User: The target is a deazaflavin-dependent nitroreductase family protein from Mycobacteriales.

Target sequence: MIKEFRENAGKVAGAYAGVDLILLTTIGAKSGKPHTTPLGPCYRGDTMYVSSFIEDKYPAWWYNIKANPQVRIEFRNKTHQGAGKVLEGVDYDEFAAWVLANNPLLADFQSKVERPIPLVVLTIAGEG

Starting nanobody, numbered sequentially: QVQLVESGGGSVQAGGSLRLSCAASGTTSSIFMMGWFRQAPGKEREGVAALTSTGRITYYADSVKGRFTVSLDNAKNTVYLQMNSLKPEDTALYYCAALRPGDTPYFPPGNIDYWGQGTQVTVSA

Predicted starting complex, target first:
């Protein structure tokens, strides 16, 4: 997936051809080493967010961002420095209510699992 | 482990219909999405249709939208592809595919966890 992403300028072929993925690089919470994961970005207005469809745990990048919010985001053959904010408490509740009403795939997934889906807001550093 | 077994392929004249079946067995509770790919001779494998394991969210390639319907029978762990108004360009080897839960919700060929062996569909003019 990562090699195909970079070779195809941020596109991945298949049933979802034309969907723009990001490569999210986080700093390992324990190792301190970079970890890169392809993710499907989602949007609430201009706010970019990401989630996960793992059923039995939160993903490593979620824990990494909690420990160190600095991230690197590769999108459409461009690399950006940015930050992730793991949503919790009231901020989570408000955002999650919107996501479940407006994102059918995540709503469908949340209906299958008791664990609240992870929600992380991504911002690009130096956005004017 | 998940095993996928396709059936229902065959030969039909243009304008006809076929229904493909894909029976899933093994640890089927670990499936996030299932769907269909096809590969014509000399061409790359392409996505045709997919659905989430709940059956509620479906996706279709533009070339089959309105003609093909993907559906799920949870009681039988079986996914169907109803193919109507078939055209010669639909001739291909059709593969069932399944994706485990993960970070990426997309159904690209390089990310598929389980493949069937394929069933041939031939549409004559």
């Amino acid at each position: 997936m990562i090699k195909e992403f970079r070779e195809n300028a941020g596109k991945v072929a298949g049933a979802y051809a034309g969907v723009d993925l990001i490569l999210l690089t986080t700093i390992g919470a324990k190792s301190g080493k970079p970890h890169t994961t392809p993710l499907g970005p989602c949007y609430r207005g201009d706010t970019m967010y990401v989630s996960s469809f793992i059923e039995d745990k939160y993903p490593a990048w979620w824990y990494n961002i909690k420990a160190n919010p600095q991230v690197r985001i590769e999108f459409r053959n461009k690399t950006h420095q940015g930050a992730g904010k793991v949503l919790e408490g009231v901020d989570y509740d408000e955002f999650a209510a919107w996501v479940l009403a407006n994102n059918p795939l995540l709503a469908d997934f949340q209906s299958k699992v008791e664990r609240p889906i992870p929600l992380v807001v991504l911002t690009i550093a130096g956005e004017g | 482990q998940v095993q996928l077994v396709e059936s229902g392929g065959g030969s039909v004249q243009a304008g006809g219909s076929l229904r493909l079946s894909c029976a899933a067995s093994g640890t089927t509770s670990s499936i996030f999405m299932m769907g269909w790919f096809r590969q014509a001779p000399g061409k790359e494998r392409e996505g045709v249709a997919a659905l989430t394991s709940t059956g509620r969210i479906t996706y279709y390639a533009d070339s089959v939208k309105g003609r093909f319907t993907v559906s799920l029978d949870n009681a039988k762990n079986t996914v169907y592809l109803q193919m109507n108004s078939l055209k010669p360009e639909d001739t291909a080897l059709y593969y069932c595919a399944a994706l485990r839960p993960g970070d990426t919700p997309y159904f690209p060929p390089g990310n598929i966890d389980y493949w069937g062996q394929g069933t041939q569909v031939t549409v004559s003019a």

Advisor: All structures and binding outcomes here come from computational prediction, not measurement.

User: What does P101->S/D103->H do? In CDR3, P101 rests against target E55, while D103 contacts target T37, L39 and W61 and hydrogen-bonds to S52 and W61.

Advisor: It is predicted to weaken binding greatly, and no reliable pose emerges. Histidine may be unable to reproduce the small carboxylate's hydrogen bonds, and serine may loosen a loop that proline stiffens. Either could be responsible.

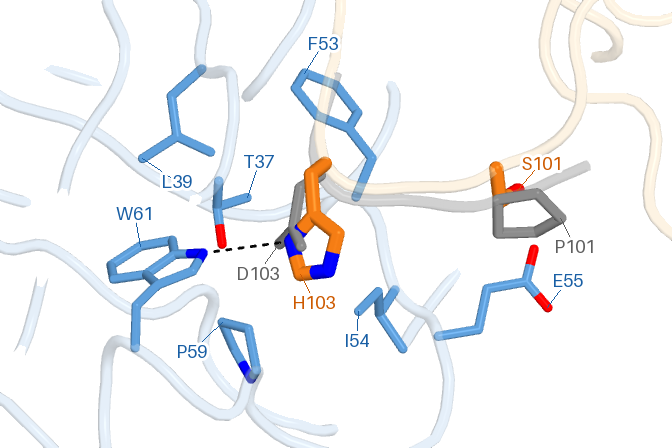
P101->S/D103->H near target L39, E55 and W61, with old side chains gray, new ones orange and target residues blue. The close-ups each come from a single predicted structure, whose polar contacts are dashed; the description keeps to bonds found in a majority of the models.

User: And R56->D/Y106->E? R56 in CDR2 forms a salt bridge with target D108 and a hydrogen bond with S111. Y106 in CDR3 lies against target Y16, V19 and L21.

Advisor: Predicted binding falls sharply, leaving the mutant's placement uncertain. Aspartate would face a like charge on the target, and glutamate would bring charge into a hydrophobic patch, so both are plausible liabilities.

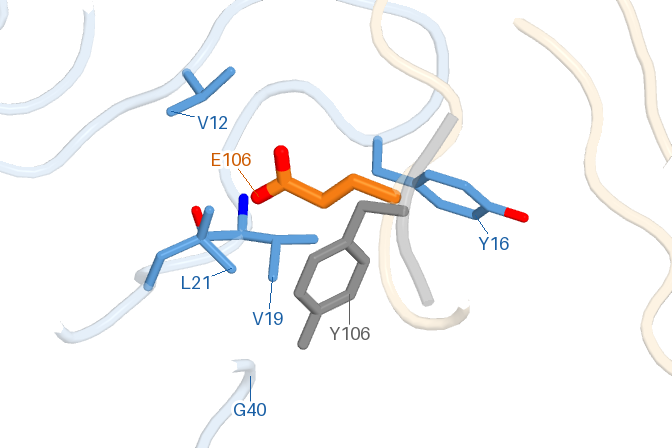
Y106->E, overlaid on the parent's pose, near target Y16, V19 and L21.

User: Binder Y59 in CDR2 and F107 in CDR3 both touch target Y16. How does Y59->W/F107->I fare?

Advisor: Binding is predicted to be much weaker, with no trustworthy model of the complex. Both neighbors of target Y16 change shape together: tryptophan may be too bulky, or branched isoleucine may substitute poorly for a flat ring.

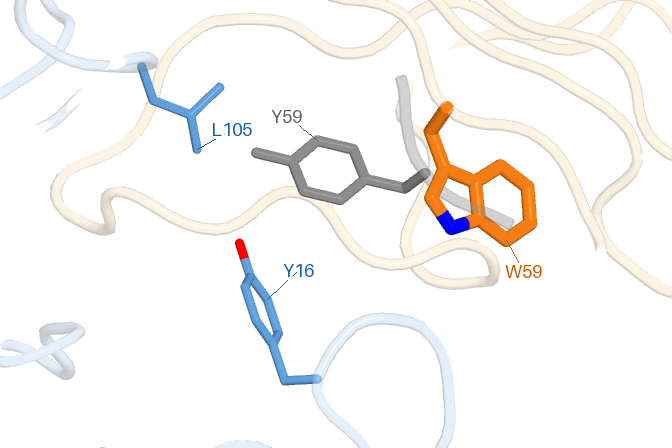
Y59->W beside target Y16 and L105.

User: What about Y106->S/F107->N? These binder rings cover target Y16, with Y106 also reaching V19 and L21.

Advisor: The pair is predicted to weaken binding severely, and the nanobody finds no convincing position. Two smaller polar side chains probably cannot replace the nonpolar surface that the rings bury.

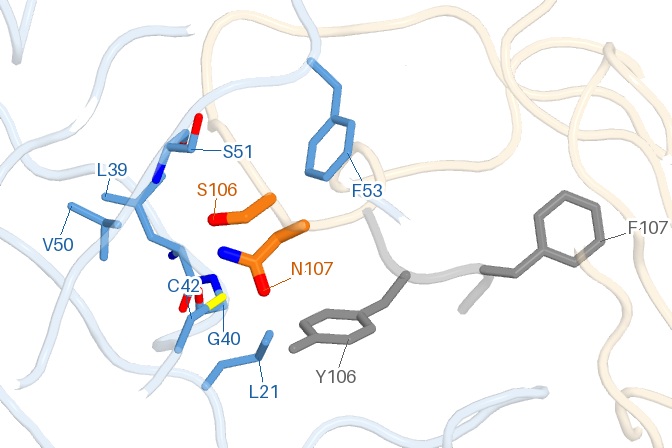
Y106->S/F107->N, overlaid on the parent's pose, with target L21, L39 and F53.

User: What happens with T28->I/P105->A? T28 in CDR1 has no consistent target contact, and P105 in CDR3 sits against target F53 and L105.

Advisor: This mutant is predicted to strengthen binding and becomes the parent. I28 also makes no steady contact, and A105 keeps only target F53. Binder A50 gains target Y16, and T104 picks up L39 while losing L21 and its hydrogen bond to the P38 backbone. Binder D103 stops packing against W61 but retains that hydrogen bond. Removing proline may let CDR3 settle differently, though these mixed changes neither clearly explain the gain nor assign it to one substitution.

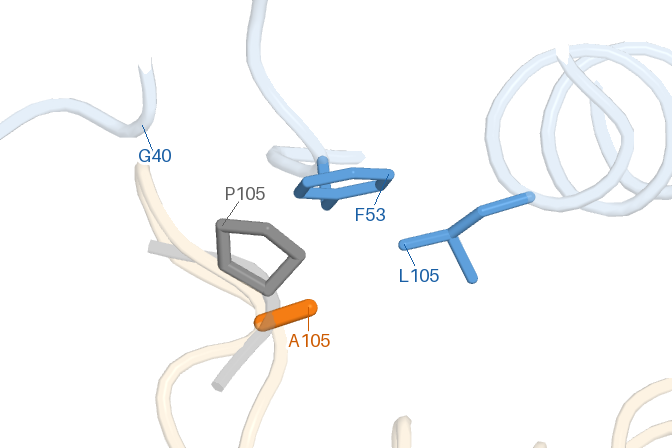
P105->A near target G40, F53 and L105.

User: On that parent, what does D103->Y/T104->K do? D103 touches target T37 and L39 and hydrogen-bonds to S52 and W61; T104 touches L39.

Advisor: A large loss of binding is predicted, without a dependable pose. Tyrosine probably overfills the aspartate's polar niche, while lysine would put a charge beside the target's leucine.

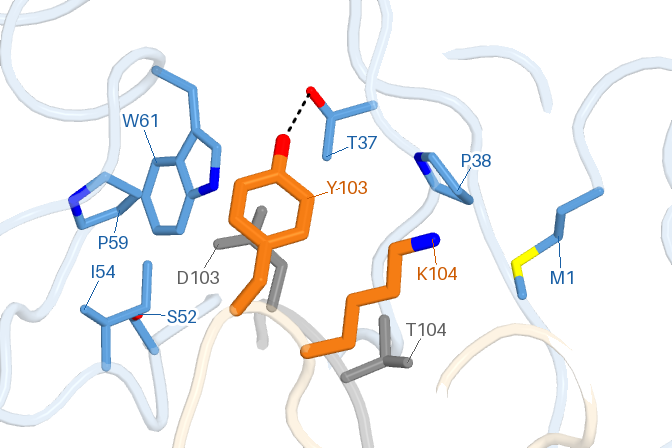
D103->Y/T104->K near target T37, P38, S52 and W61.

User: How about S29->Y/S53->N? S29 in CDR1 only grazes target E55, and S53 in CDR2 hydrogen-bonds to target K112.

Advisor: Together they are predicted to weaken binding markedly, and the binding mode is unresolved. Asparagine can also accept a hydrogen bond, but its extra length may spoil the geometry. Alternatively, tyrosine may crowd the edge of the interface.

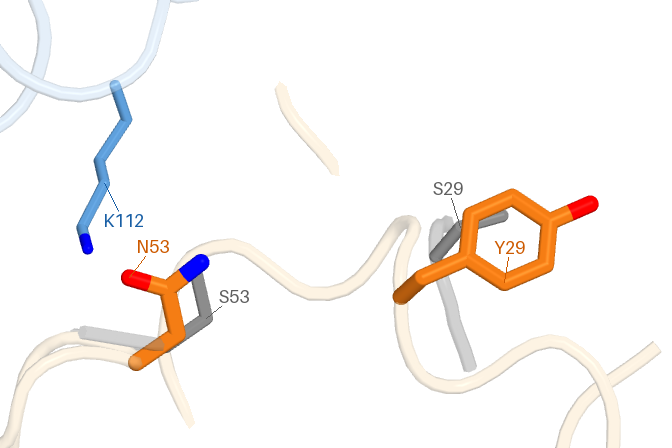
S29->Y/S53->N with target K112.

User: What comes of P101->A/Y106->H? P101 lies against target E55, and Y106 now contacts target V12 and L21.

Advisor: The prediction is far weaker binding, with no credible pose. Histidine keeps a ring but is smaller and more polar, likely a poor match for valine and leucine. Losing the proline's rigidity could also contribute.

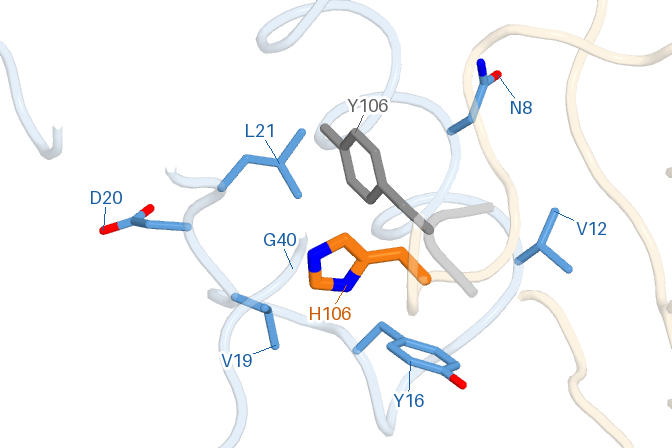
Y106->H near target V12, Y16, V19 and L21.

User: And F32->L/I57->Y? F32 in CDR1 meets target F53 and F109, while I57 in CDR2 fits against target P104, L105 and D108.

Advisor: Modelled binding drops steeply, and no firm placement is found. Tyrosine may be too long for the space against the target's helix, or leucine may cover the two phenylalanines less well. This mutant alone cannot distinguish them.

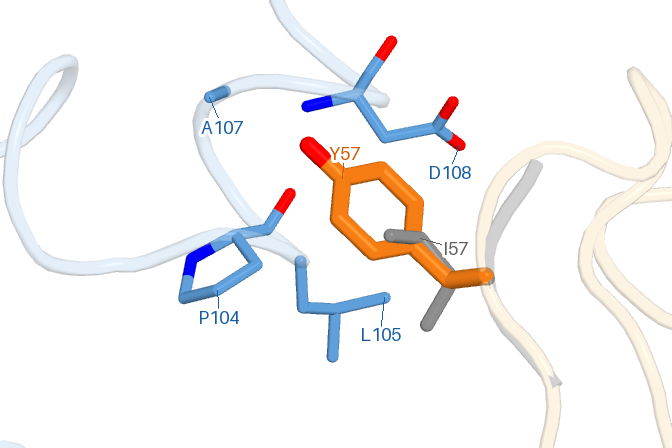
I57->Y, overlaid on the parent's pose, beside target P104, L105 and D108.

User: What about T104->N/A105->P, which restores the starting proline? Binder T104 touches target L39, and A105 touches F53.

Advisor: That is predicted to weaken binding, so the parent stays. N104 loses target L39 and only brushes M1 and P38. Binder P105 contacts target F53 and L105, and Y106 trades V12 for G40. A polar amide probably suits the leucine surface poorly, though the returning proline may share the blame.

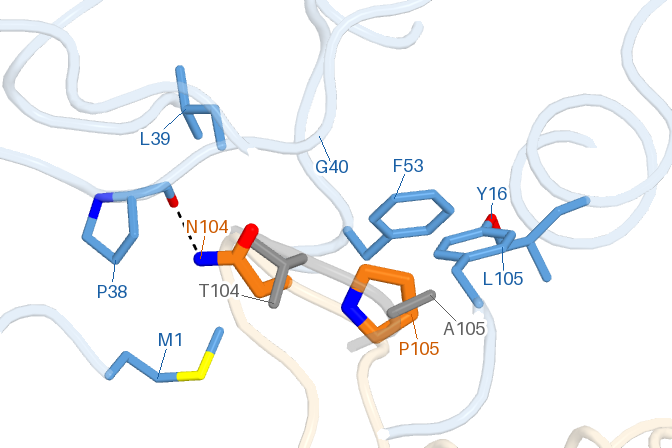
T104->N/A105->P near target P38, L39, F53 and L105.

User: How does I31->V/F107->L fare? I31 in CDR1 makes marginal contact with target K112, and F107 rests on target Y16.

Advisor: Although both substitutions are conservative, they are predicted to weaken binding drastically, leaving no reliable pose. The parent's contacts hardly explain so large an effect; perhaps these side chains help shape their own loops.

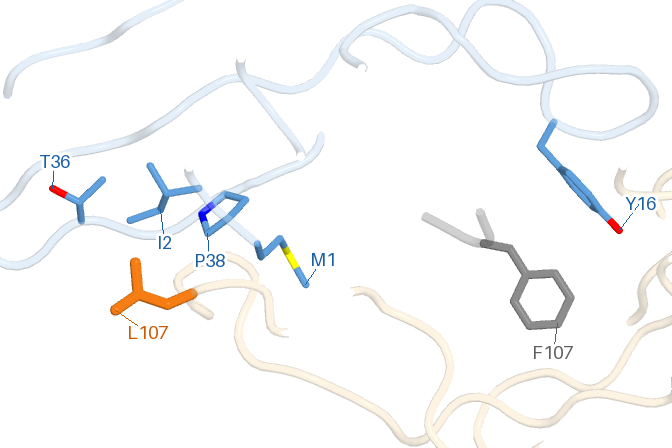
F107->L, overlaid on the parent's pose, with target M1, Y16 and P38.

User: What does F32->L/Y59->R do? F32 contacts target F53 and F109, and Y59 leans on target Y16.

Advisor: Binding is predicted to strengthen, making this the new parent. L32 keeps both phenylalanines, and R59 keeps Y16. Binder A50 and F107 lose target Y16, with F107 instead touching A15 and forming a backbone-to-backbone hydrogen bond with it. Arginine can lie favorably against an aromatic ring, which may help, but neither substitution is isolated. Since L32 is tolerated here, I57->Y becomes the likelier cause of the earlier loss.

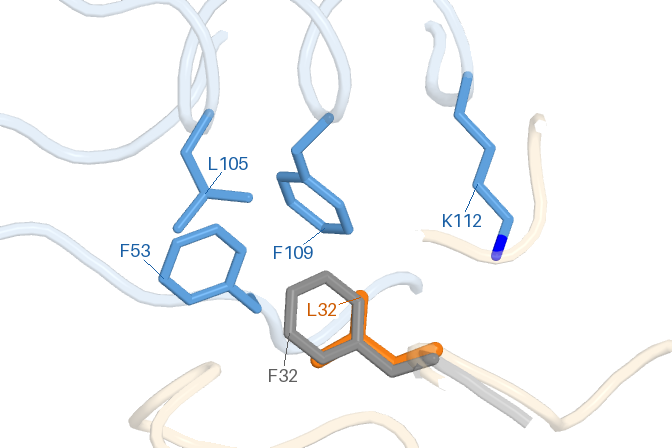
F32->L among target F53, L105, F109 and K112.

User: What happens with Y106->R/F107->S? Y106 contacts target V12, V19 and L21 and hydrogen-bonds to the V12 backbone. F107 has its packing and backbone bond with target A15.

Advisor: This pair is predicted to weaken binding heavily, and the complex cannot be modelled with confidence. Serine could in principle keep a backbone bond, so the likelier problem is exchanging two aromatic rings for charged and polar groups on a largely nonpolar surface.

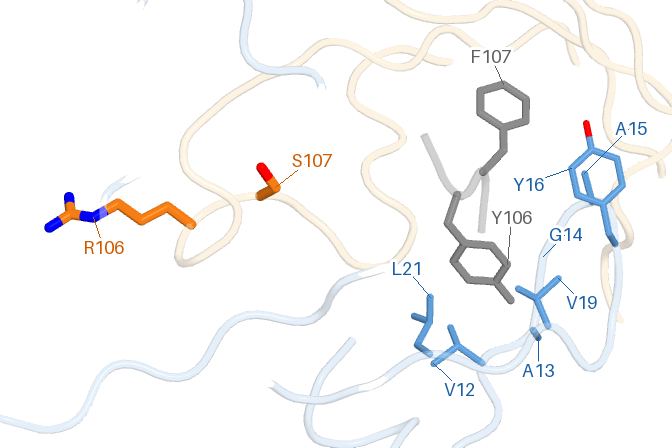
Y106->R/F107->S, overlaid on the parent's pose, near target V12, A15, V19 and L21.

User: And T104->L/G110->S? Both are in CDR3, where T104 touches target L39 and G110 has no lasting target contact.

Advisor: Stronger binding is predicted, and both substitutions carry forward. L104 spans target L21, P38 and L39, while S110 just skims M1 and E4. Leucine probably fills this hydrophobic patch better than threonine, consistent with the losses in mutants carrying asparagine or lysine there. A contribution from S110 remains possible.

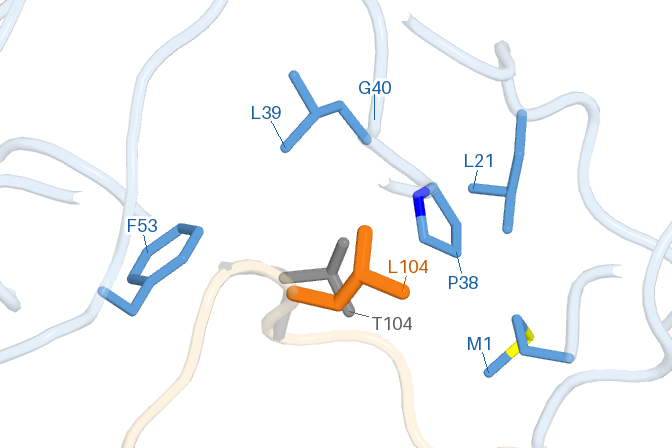
T104->L near target L21, P38 and L39.

User: What about I31->D/R56->A? The backbone of I31 now hydrogen-bonds to target K112, and R56 has its salt bridge to target D108 and hydrogen bond to S111.

Advisor: It is predicted to weaken binding substantially, so the parent is kept. The nanobody adopts a different pose, with A56 only grazing target E55. D31 contacts target L39 and S52, hydrogen-bonds to S52 and W61, and pairs backbones with F53, occupying much the same niche that binder D103 holds in the parent. Losing the salt bridge may release CDR2 while the new aspartate competes for that niche.

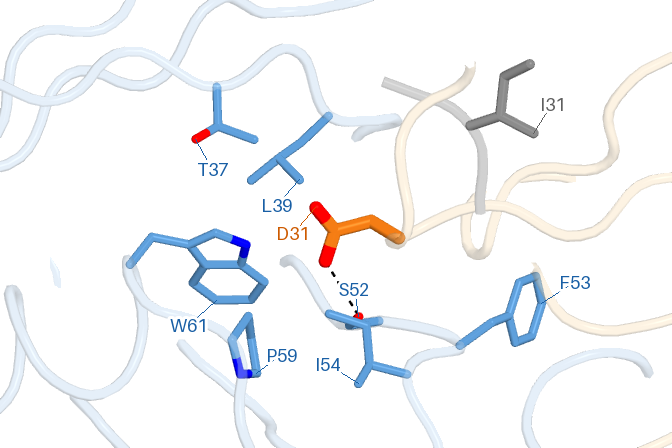
I31->D near target L39, S52, F53 and W61, with the parent overlaid on the new pose.

User: Which design is best overall?

Advisor: The one carrying T28->I/F32->L/Y59->R/T104->L/P105->A/G110->S. It is predicted to bind far more strongly than the starting nanobody, with a confidently modelled interface.

Its sequence is: QVQLVESGGGSVQAGGSLRLSCAASGTISSILMMGWFRQAPGKEREGVAALTSTGRITRYADSVKGRFTVSLDNAKNTVYLQMNSLKPEDTALYYCAALRPGDLAYFPPSNIDYWGQGTQVTVSA

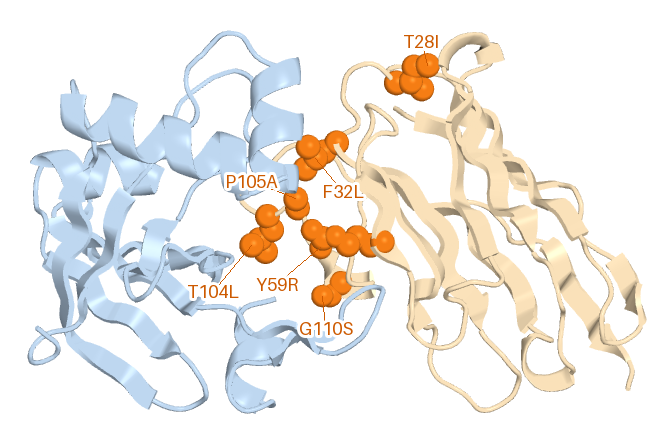
The final complex, with the target pale blue, the binder pale orange and side chains that differ from the start as orange spheres.

User: What does this target want from a binder?

Advisor: The predictions favor a CDR3 that combines a polar anchor with hydrophobic packing. Binder D103 hydrogen-bonds to target S52 and W61, beside P101 against E55 and G102, which pairs with the backbone of F53 and I54. Leucine at binder 104 covers target L21, P38 and L39, small A105 meets F53 and L105, Y106 covers V19 and L21, and P108 touches V12. Phenylalanine is also favored at binder 107, although it has no steady target contact in the final model.

Along the target's helical face, the favored CDR2 offers small hydroxyl side chains and a positive charge: T52 and T54 for target D108, S53 for K112, and R56 for D108 and S111. Binder I57 supplies compact nonpolar packing against target P104 and L105, and R59 lies against Y16. In CDR1, L32 suffices for target F53 and F109, while the I31 backbone bonds to K112.

The predictions argue against replacing binder P101, D103, R56 or either ring at 106 and 107, placing asparagine or lysine at 104, enlarging 53 or 57, and putting an acid at 31. Every substitution comes paired with another, so these position-by-position preferences remain inferences.